# Minibinder design against SsrA-binding protein

This site on SsrA-binding protein, from unclassified Gammaproteobacteria, mixes nonpolar side chains with charged residues and exposed loop backbone. A binder has to cover the greasy surface while offering partners to the polar groups it shields from water.

Target sequence, possibly a single domain: MNILCANKKASYKYTLIKKVEAGVVLEGWEVKSLKSGHGQISESYITIRNQEAYLINSHLKVLNTTNENTKADPKRERKILLNKKQIFSLNNEVKQNGLAIVPTKIYTKRSIIKLEIALGKGKKQHDKRADIKKREWERQKQKVLKKKN

Starting binder, 64 residues: SKEEQLARLAEIWKAFQDISQAIQELIDALGDGEVAEALRDLLDEINDEFRDAIMEAIEEVQAQ

Predicted complex (target, then binder):
């Protein structure tokens, strides 16, 4: 597995509940852009319309080697391949529980480019602080309380 | 012809999704026993393999 780009902020912004592997329909120039390290998905998300899924606001840089006859839009909407069951389940979670669908990474598996998406519940600022504080407390407790008690 | 081939691949993908969903519904009618669970696992594998095949075909057409 070779990671082409990652949404490193996803786990900080969201509690990730369910990860799903999907296909993404790319043009030839987009494949080259991703493999050259020019993809950005940190501000992107998935929307479901008419029972189809789309990656919105992903950015792939148009390379200088792209054919002049190609109508390249670096921010075009990109169709995602998911099973009907997956689309139905994800759409229900968004509508019923107010969850977001976000990309976590784009990667290659056996030379096929794939997209990992996740259901995410937005984190509140105090939840992030509590998690950090709890982790630090447990670390300090292990060092001290093991020996004192 | 490239556009026609891509449109045909999209039609094949959509037809497979309809078939896969119908099979899923039949499996669900068997309930939650070991046989139904094994069939669900098999369908999931077929779905993944079919998606990979479609993705590969799309990339081959796009590379022409």
């Amino acid at each position: 597995m070779n990671i082409l780009c990652a949404n490193k902020k996803a786990s900080y912004k969201y509690t990730l509940i369910k990860k799903v592997e999907a296909g993404v329909v790319l043009e030839g120039w987009e494949v080259k852009s991703l493999k050259s390290g020019h993809g950005q998905i940190s501000e992107s998300y998935i929307t479901i319309r008419n029972q189809e899924a789309y990656l919105i606001n992903s950015h792939l840089k148009v390379l200088n080697t792209t054919n002049e006859n190609t109508k390249a839009d670096p921010k075009r909407e990109r169709k995602i391949l998911l099973n009907k069951k997956q689309i139905f389940s994800l759409n229900n979670e968004v509508k019923q529980n107010g969850l977001a669908i976000v990309p976590t990474k784009i990667y290659t598996k056996r030379s096929i480019i794939k997209l990992e998406i996740a259901l995410g519940k937005g984190k509140k600022q105090h939840d992030k602080r509590a998690d950090i504080k709890k982790r630090e407390w447990e670390r300090q407790k292990q060092k001290v309380l093991k020996k004192k008690n | 012809s490239k556009e026609e081939q891509l449109a045909r691949l999209a039609e094949i993908w959509k037809a497979f999704q309809d078939i896969s969903q119908a099979i899923q519904e039949l499996i669900d009618a068997l309930g939650d026993g070991e046989v139904a669970e094994a069939l669900r696992d098999l369908l999931d594998e077929i779905n993944d393999e079919f998606r990979d095949a479609i993705m590969e075909a799309i990339e081959e057409v796009q590379a022409q």

The binder presents two helices. Helix 1 lies along target residues L81 to K85, while helix 2 crosses the strands bearing G23, L81 and I112 and reaches the target loop at L26. All structures and binding effects here are computed rather than measured, and may be mistaken.

Each variant is made from, and compared with, the best design so far, called the reference. Mutated positions always belong to the binder.

## The strand surface and its edges

A binder with D to W at position 52 and M to I at position 55 is predicted to be a much weaker hit than the reference. On helix 2, D52 forms a salt bridge with target K114 and rests against I112, while binder M55 covers target G23, V24 and L81. Tryptophan removes the charge, and branched isoleucine lacks methionine's flexible reach. Either could matter, but the variant has no reliable bound model to show which.

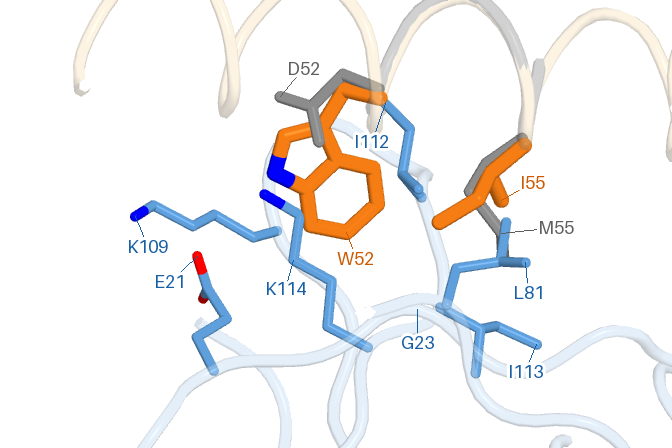
D to W at position 52 and M to I at position 55, overlaid on the reference pose near target G23, L81, I112 and K114, with old side chains gray, new ones orange and target residues blue. Here and below, any dashes link polar atoms that lie close in one sampled model; the text follows the consensus of the predictions, so the two can differ.

The variant with Q to M at position 62 is expected to lose much of its affinity. Binder Q62, near the end of helix 2, hydrogen bonds to the backbone of target L26. Methionine is similar in length but has no amide, and the missing hydrogen bond may be why the variant finds no convincing placement.

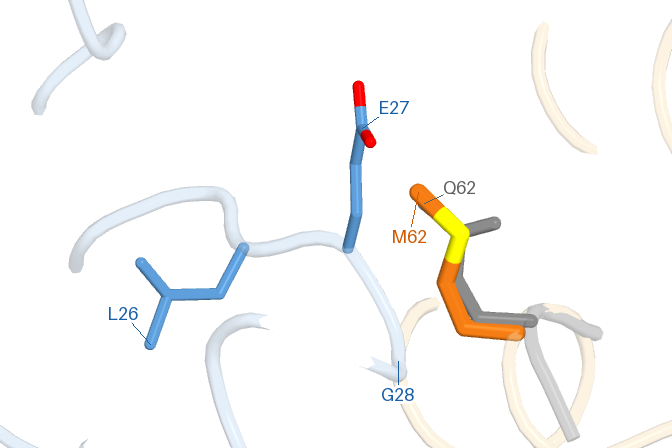
Q to M at position 62, beside target L26, E27 and G28.

Pairing Q to I at position 24 with N to H at position 47 severely impairs predicted binding. In the reference, Q24 on helix 1 leans on target K85, and N47 on helix 2 meets target N83. Amides plausibly suit this polar edge better than a branched hydrocarbon or a ring, though the new contacts are uncertain and neither mutation is tested alone.

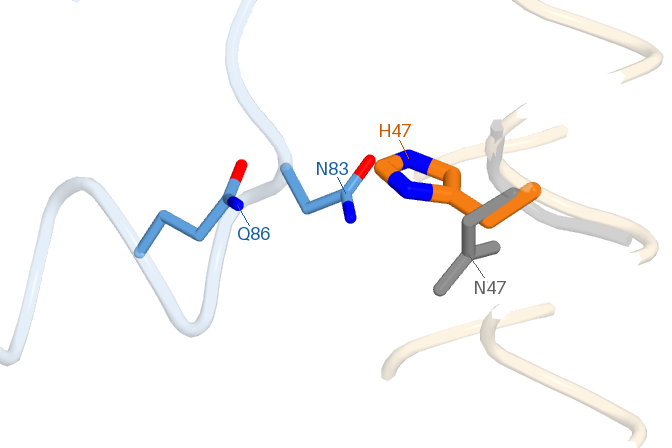
N to H at position 47, overlaid on the reference pose near target N83 and Q86.

With Q to R at position 5, D to E at position 18, Q to Y at position 24 and R to N at position 51, modelled engagement of the target wanes sharply. Binder Q5 has no lasting contact, but D18 pairs with target K84, Q24 meets target K85, and R51 lies over target L81 while hydrogen bonding to the E21 backbone. Altered reach at several contacts could explain why no clear pose emerges.

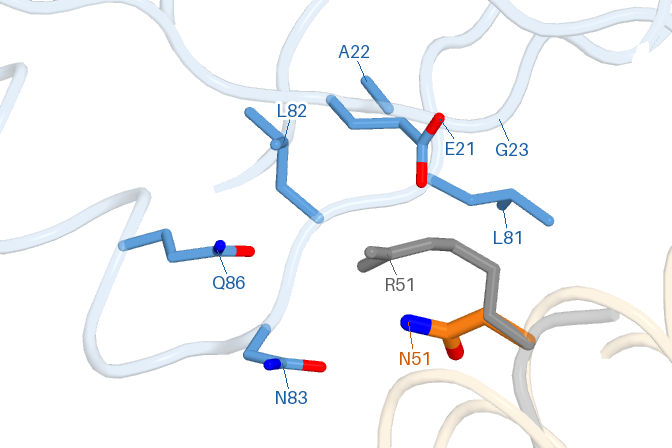
R to N at position 51, overlaid on the reference pose near target E21, L81 and N83.

Introducing D to P at position 18, N to Y at position 47, I to L at position 54 and E to P at position 59 greatly lowers predicted affinity. The binder gives up the acid facing target K84 and the small amide beside target N83. Its I54 and E59 only graze target L81 and S111, respectively. The variant cannot be placed reliably, and a proline within each helix may disrupt the backbone hydrogen bonding that supports the whole face.

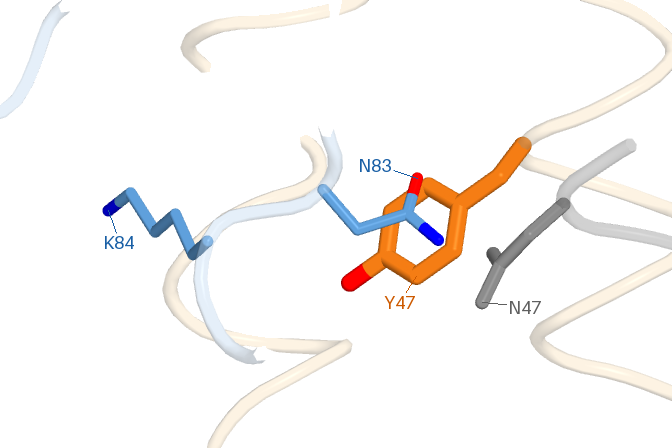
N to Y at position 47, overlaid on the reference pose near target N83 and K84.

Against the reference, W to M at position 13 with E to I at position 59 is predicted to give a far poorer binder. W13 on helix 1 spreads its ring over target L81 and L82, whereas binder E59 is peripheral. Methionine probably covers the leucines less well, but the bound geometry is unresolved and the two effects cannot be separated.

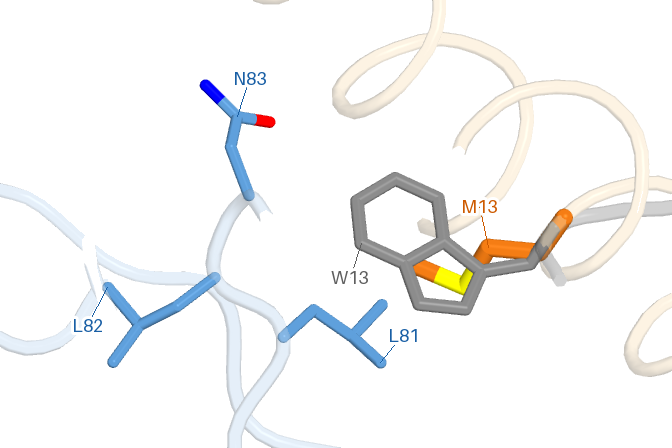
W to M at position 13, overlaid on the reference pose near target L81, L82 and N83.

## The target's L26 loop and L81 to K85 stretch

A binder with Q to N at position 62 is predicted to be a stronger hit, and it becomes the reference. Asparagine keeps the amide on a side chain one carbon shorter. It retains the hydrogen bond to the target L26 backbone, adds one to the G28 backbone, and nestles against E27 and G28, suggesting that the shorter reach fits this loop better.

Elsewhere, binder L6 now meets target E27, binder A10 meets target K79, and binder W13 hydrogen bonds to the target L82 backbone. In exchange, binder Q17 stops packing against target K84, and binder R51 releases the target E21 backbone.

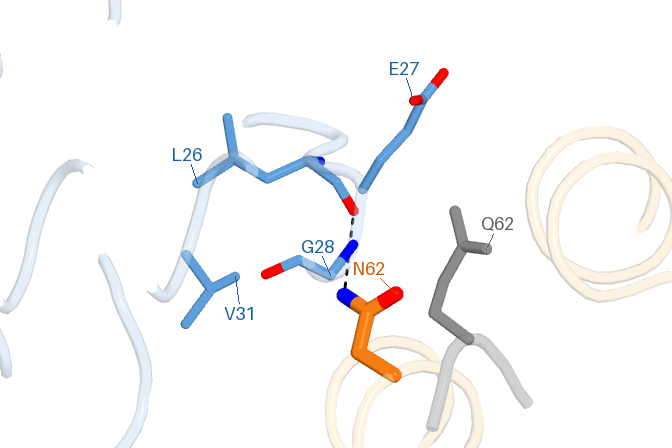
Q to N at position 62, beside target L26, E27, G28 and V31.

The variant with L to D at position 6, Q to R at position 17, N to S at position 47 and E to F at position 56 is expected to lose affinity heavily. It puts an acid where binder L6 touches target E27, and a positive charge where binder Q17 bonds to the backbone of target K84, so repulsion is plausible at both. Binder N47 and E56, which meet target N83 and I112 respectively, also change size. No dependable pose distinguishes these explanations.

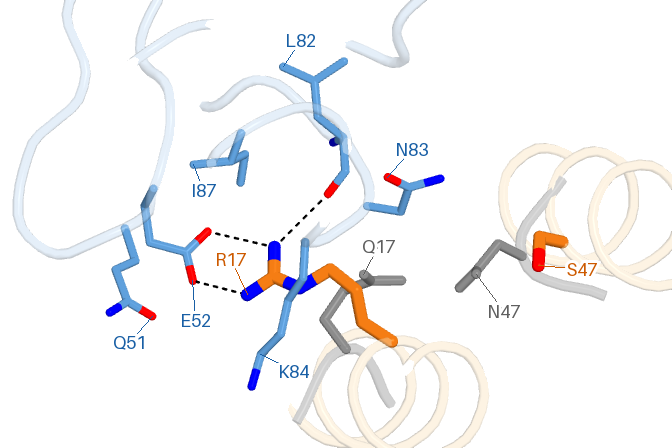
Q to R at position 17 and N to S at position 47, with target E52, L82, N83 and K84.

On its own, W to F at position 13 strongly impairs predicted binding. Phenylalanine still touches target L81, but loses both the packing against L82 and the hydrogen bond to its backbone. Tryptophan's larger ring and its NH donor therefore appear to matter.

Binder L6, A10 and K14 also lose their packing against target E27, K79 and E52, respectively. New contacts from binder Q17 to target L82 and K84, and from binder R51 to the target E21 backbone, do not compensate.

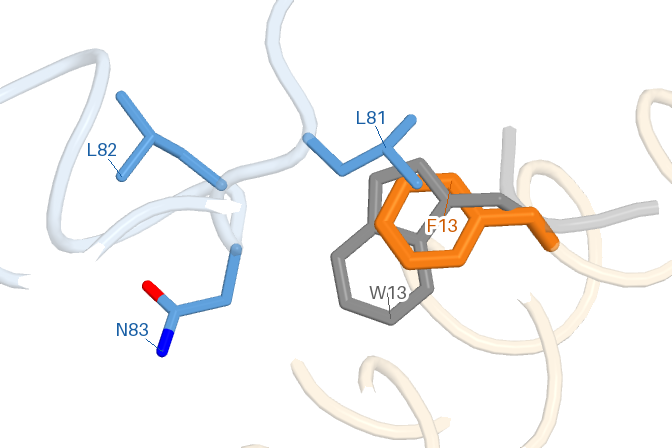
W to F at position 13, beside target L81, L82 and N83.

With D to L at position 44, computed engagement of the target falls steeply. D44 on helix 2 only brushes target K85, and the variant has no trustworthy placement. Losing a longer-range attraction to that lysine is one possibility, but direct contacts do not explain so large a drop.

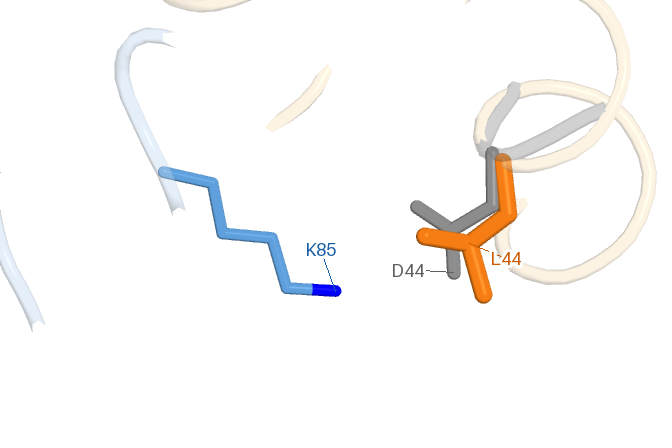
D to L at position 44, overlaid on the reference pose near target K85.

## Helix 2 across the strands and loop

Introducing A to K at position 7, D to E at position 18, R to K at position 51 and N to E at position 62 lowers predicted affinity by a wide margin. Binder A7 has no steady partner, D18 pairs with target K84, and R51 contacts target L81 and N83. Glutamate at position 62 cannot donate hydrogen bonds to the loop as asparagine can, and it may repel target E27. That remains an inference, given four mutations and an uncertain pose.

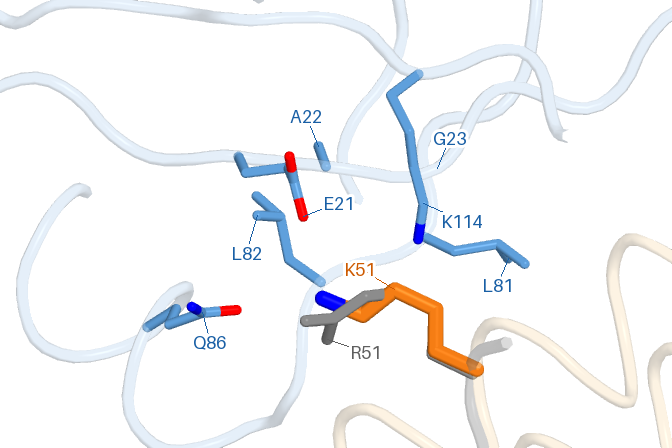
R to K at position 51, with target E21, L81, Q86 and K114.

Against the reference, R to K at position 51 with E to Y at position 59 is predicted to leave a much poorer binder. Binder R51 rests on target L81 and hydrogen bonds to N83, and lysine keeps its charge without its broad, flat donor group. Tyrosine adds bulk where binder E59 skims target S111, I112 and I113. Either may contribute to the lack of a settled pose.

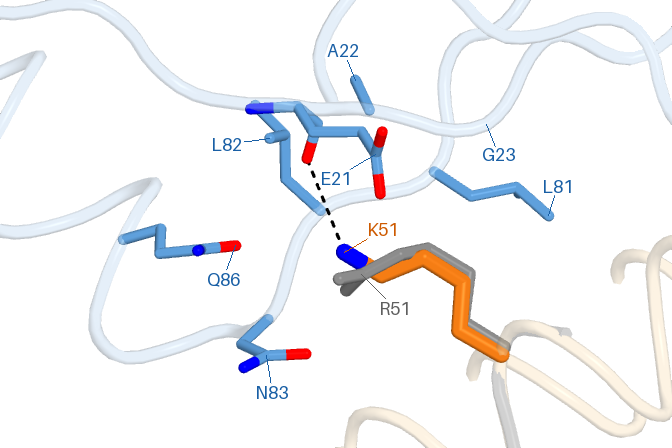
R to K at position 51, with target E21, L81, N83 and Q86.

A binder with K to Q at position 14 and R to K at position 51 is predicted to be a weaker hit. On helix 1, Q14 stays against target E52 but trades lysine's salt bridge for packing and a hydrogen bond with target K79. Binder K51 keeps the contact with target L81 but drops the hydrogen bond to N83, while binder Q17 regains packing against target K84. The lost polar interactions seem to outweigh the gains.

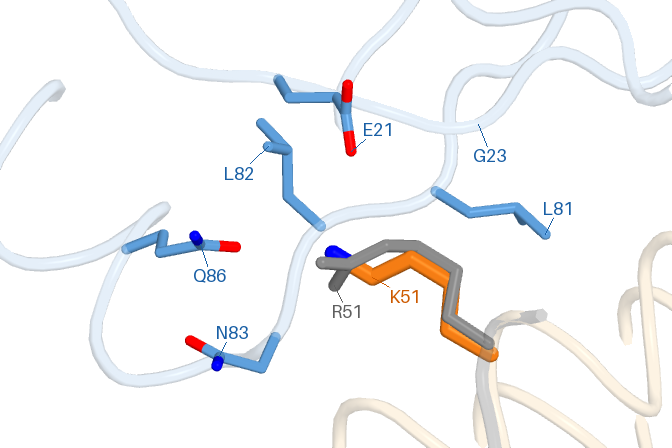
R to K at position 51, with target G23, L81, L82 and N83.

The variant with N to R at position 62 is expected to lose a great deal of affinity. Binder N62 sits close against the target backbone at L26 and G28, whereas the arginine variant has no well-defined pose. Arginine can also donate hydrogen bonds, so its length and shape are the likelier problems.

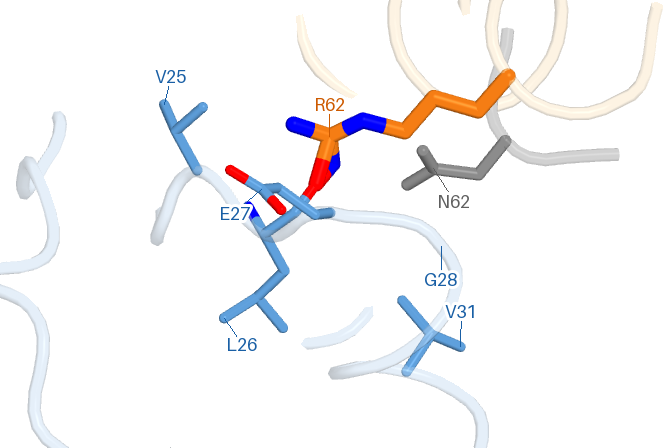
N to R at position 62, beside target V25, L26, E27 and G28.

Changing I to T at position 54 badly impairs modelled binding. Both side chains make only glancing contact with target L81, so the effect appears indirect. Binder W13 and N62 lose their hydrogen bonds to the target backbone at L82 and G28, respectively, and binder A10 leaves target K79, although binder Q17 gains packing against target K84. A smaller, polar residue in helix 2 may change how the helices sit together.

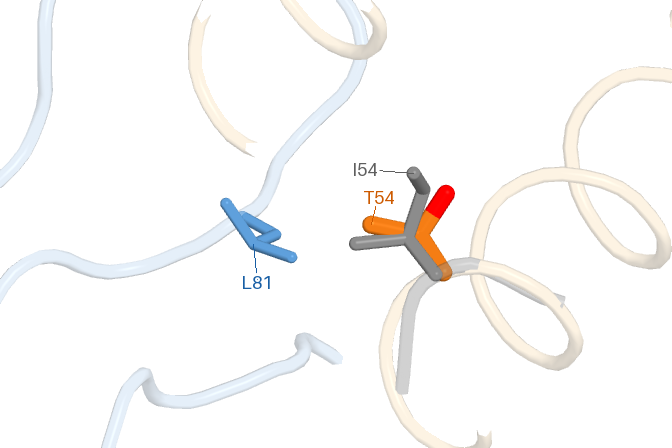
I to T at position 54, beside target L81.

## The rim of the interface and the binder scaffold

With L to F at position 6 and M to R at position 55, predicted engagement of the target drops sharply. Binder M55 fills a nonpolar patch formed by target G23, V24, L81 and I112, where burying arginine's charge is probably costly. Phenylalanine also adds bulk near target E27. The variant's placement is too uncertain to apportion the loss.

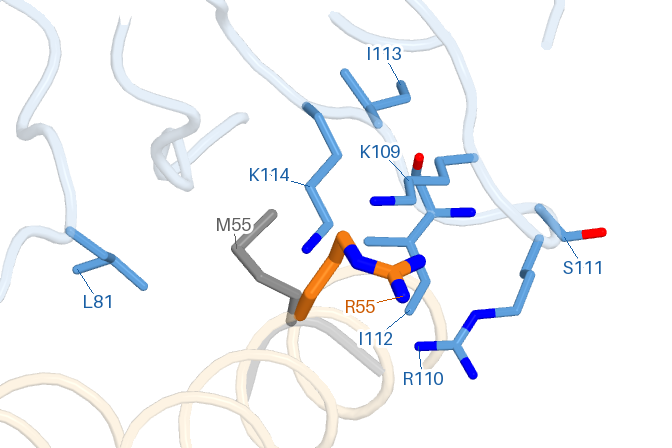
M to R at position 55, overlaid on the reference pose near target L81, S111, I112 and K114.

Introducing L to K at position 6 and E to P at position 34 raises predicted affinity, and both mutations pass into the reference. Where leucine rests against target E27, binder K6 only lightly touches target L26 and E27, but its charge may suit that acidic neighbour. Position 34 has no steady target contact before or after. It lies near the start of helix 2, where proline is generally tolerated and can stiffen the backbone. Binder A10 loses its contact with target K79, and neither mutation can be credited alone.

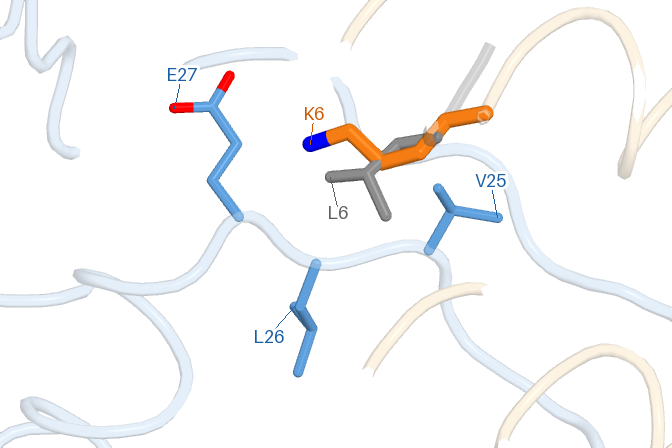
L to K at position 6, beside target V25, L26 and E27.

Against the reference, Q to D at position 24 with E to Y at position 59 is predicted to make a far poorer binder. Binder D24 turns a marginal contact with target K85 into a salt bridge, while position 59 goes from grazing target V31 to grazing I113. Binder R51 switches its hydrogen bond from target N83 to the E21 backbone. These shifts do not clearly explain the loss, but they show that a new salt bridge does not guarantee a better prediction.

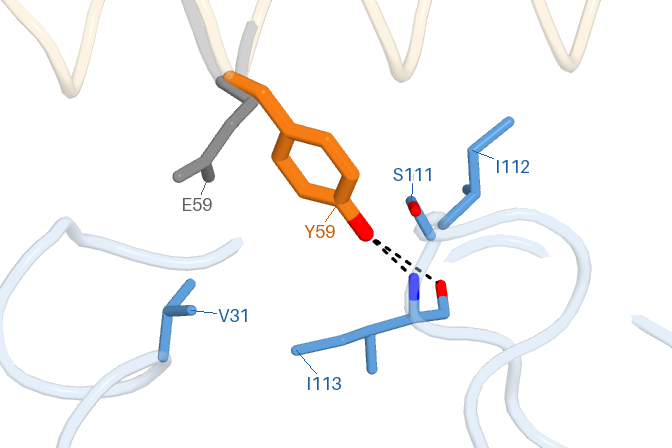
E to Y at position 59, with target V31, S111, I112 and I113.

A binder with A to R at position 22, I to V at position 23, D to N at position 32 and E to A at position 59 is predicted to be a stronger hit, and all four mutations are kept. Positions 22 and 23 in helix 1 and position 32 in the connecting loop have no persistent target contact, and A59 gives up a faint touch on target V31. Contacts do not explain the gain, which might reflect overall charge or internal packing.

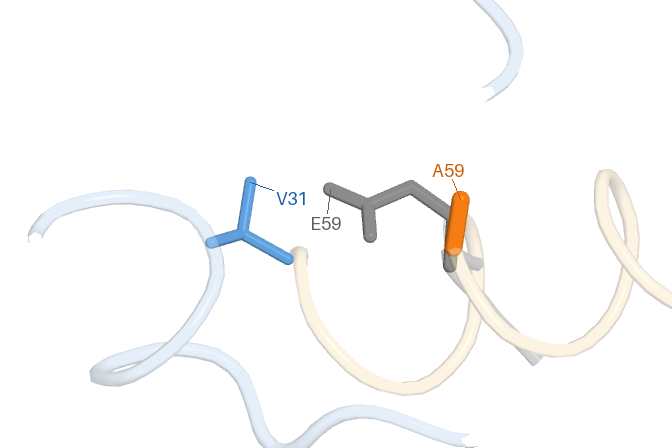
E to A at position 59, near target V31.

## The whole interface

This last variant is the best overall and is predicted to bind far better than the start, with a confidently modelled interface. It carries the new residues K6, R22, V23, N32, P34, A59 and N62. In the final model, binder K6 forms a salt bridge with target E27, although the like-charged binder E3 also lies close by.

Final binder: SKEEQKARLAEIWKAFQDISQRVQELIDALGNGPVAEALRDLLDEINDEFRDAIMEAIAEVNAQ

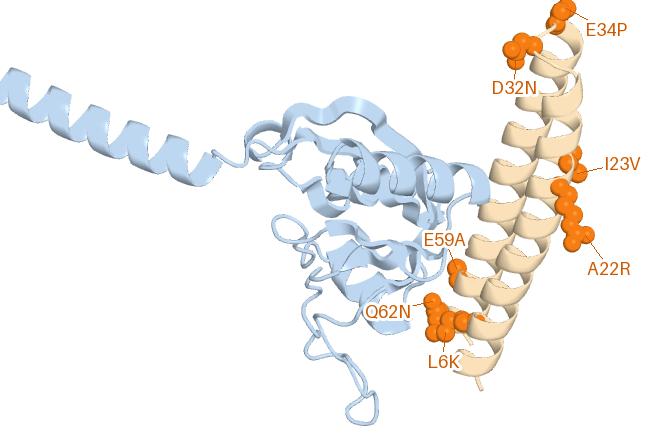
The final complex, with the target pale blue, the binder pale orange and side chains that differ from the start as orange spheres.

The predictions most clearly favor two side chains that combine close packing with hydrogen bonds to the target backbone: tryptophan at position 13 against target L81 and L82, and the short amide of asparagine at position 62 against target L26 to G28. Single mutations also support keeping nonpolar I54 and acidic D44 in the binder, despite their slight contacts.

Evidence from combined mutations is less specific. It favors a flexible, nonpolar methionine at position 55 over the strands, arginine at position 51 beside target L81 and N83, and amides at positions 17, 24 and 47 along target N83 to K85. Around these, the preferred design matches charges, pairing binder K6, K14, D18 and D52 with target E27, E52, K84 and K114, respectively.

The predictions argue against a smaller side chain at position 13, a longer one at position 62, charge on the nonpolar patch, added like charges facing the target, and proline beyond the first turn of a helix.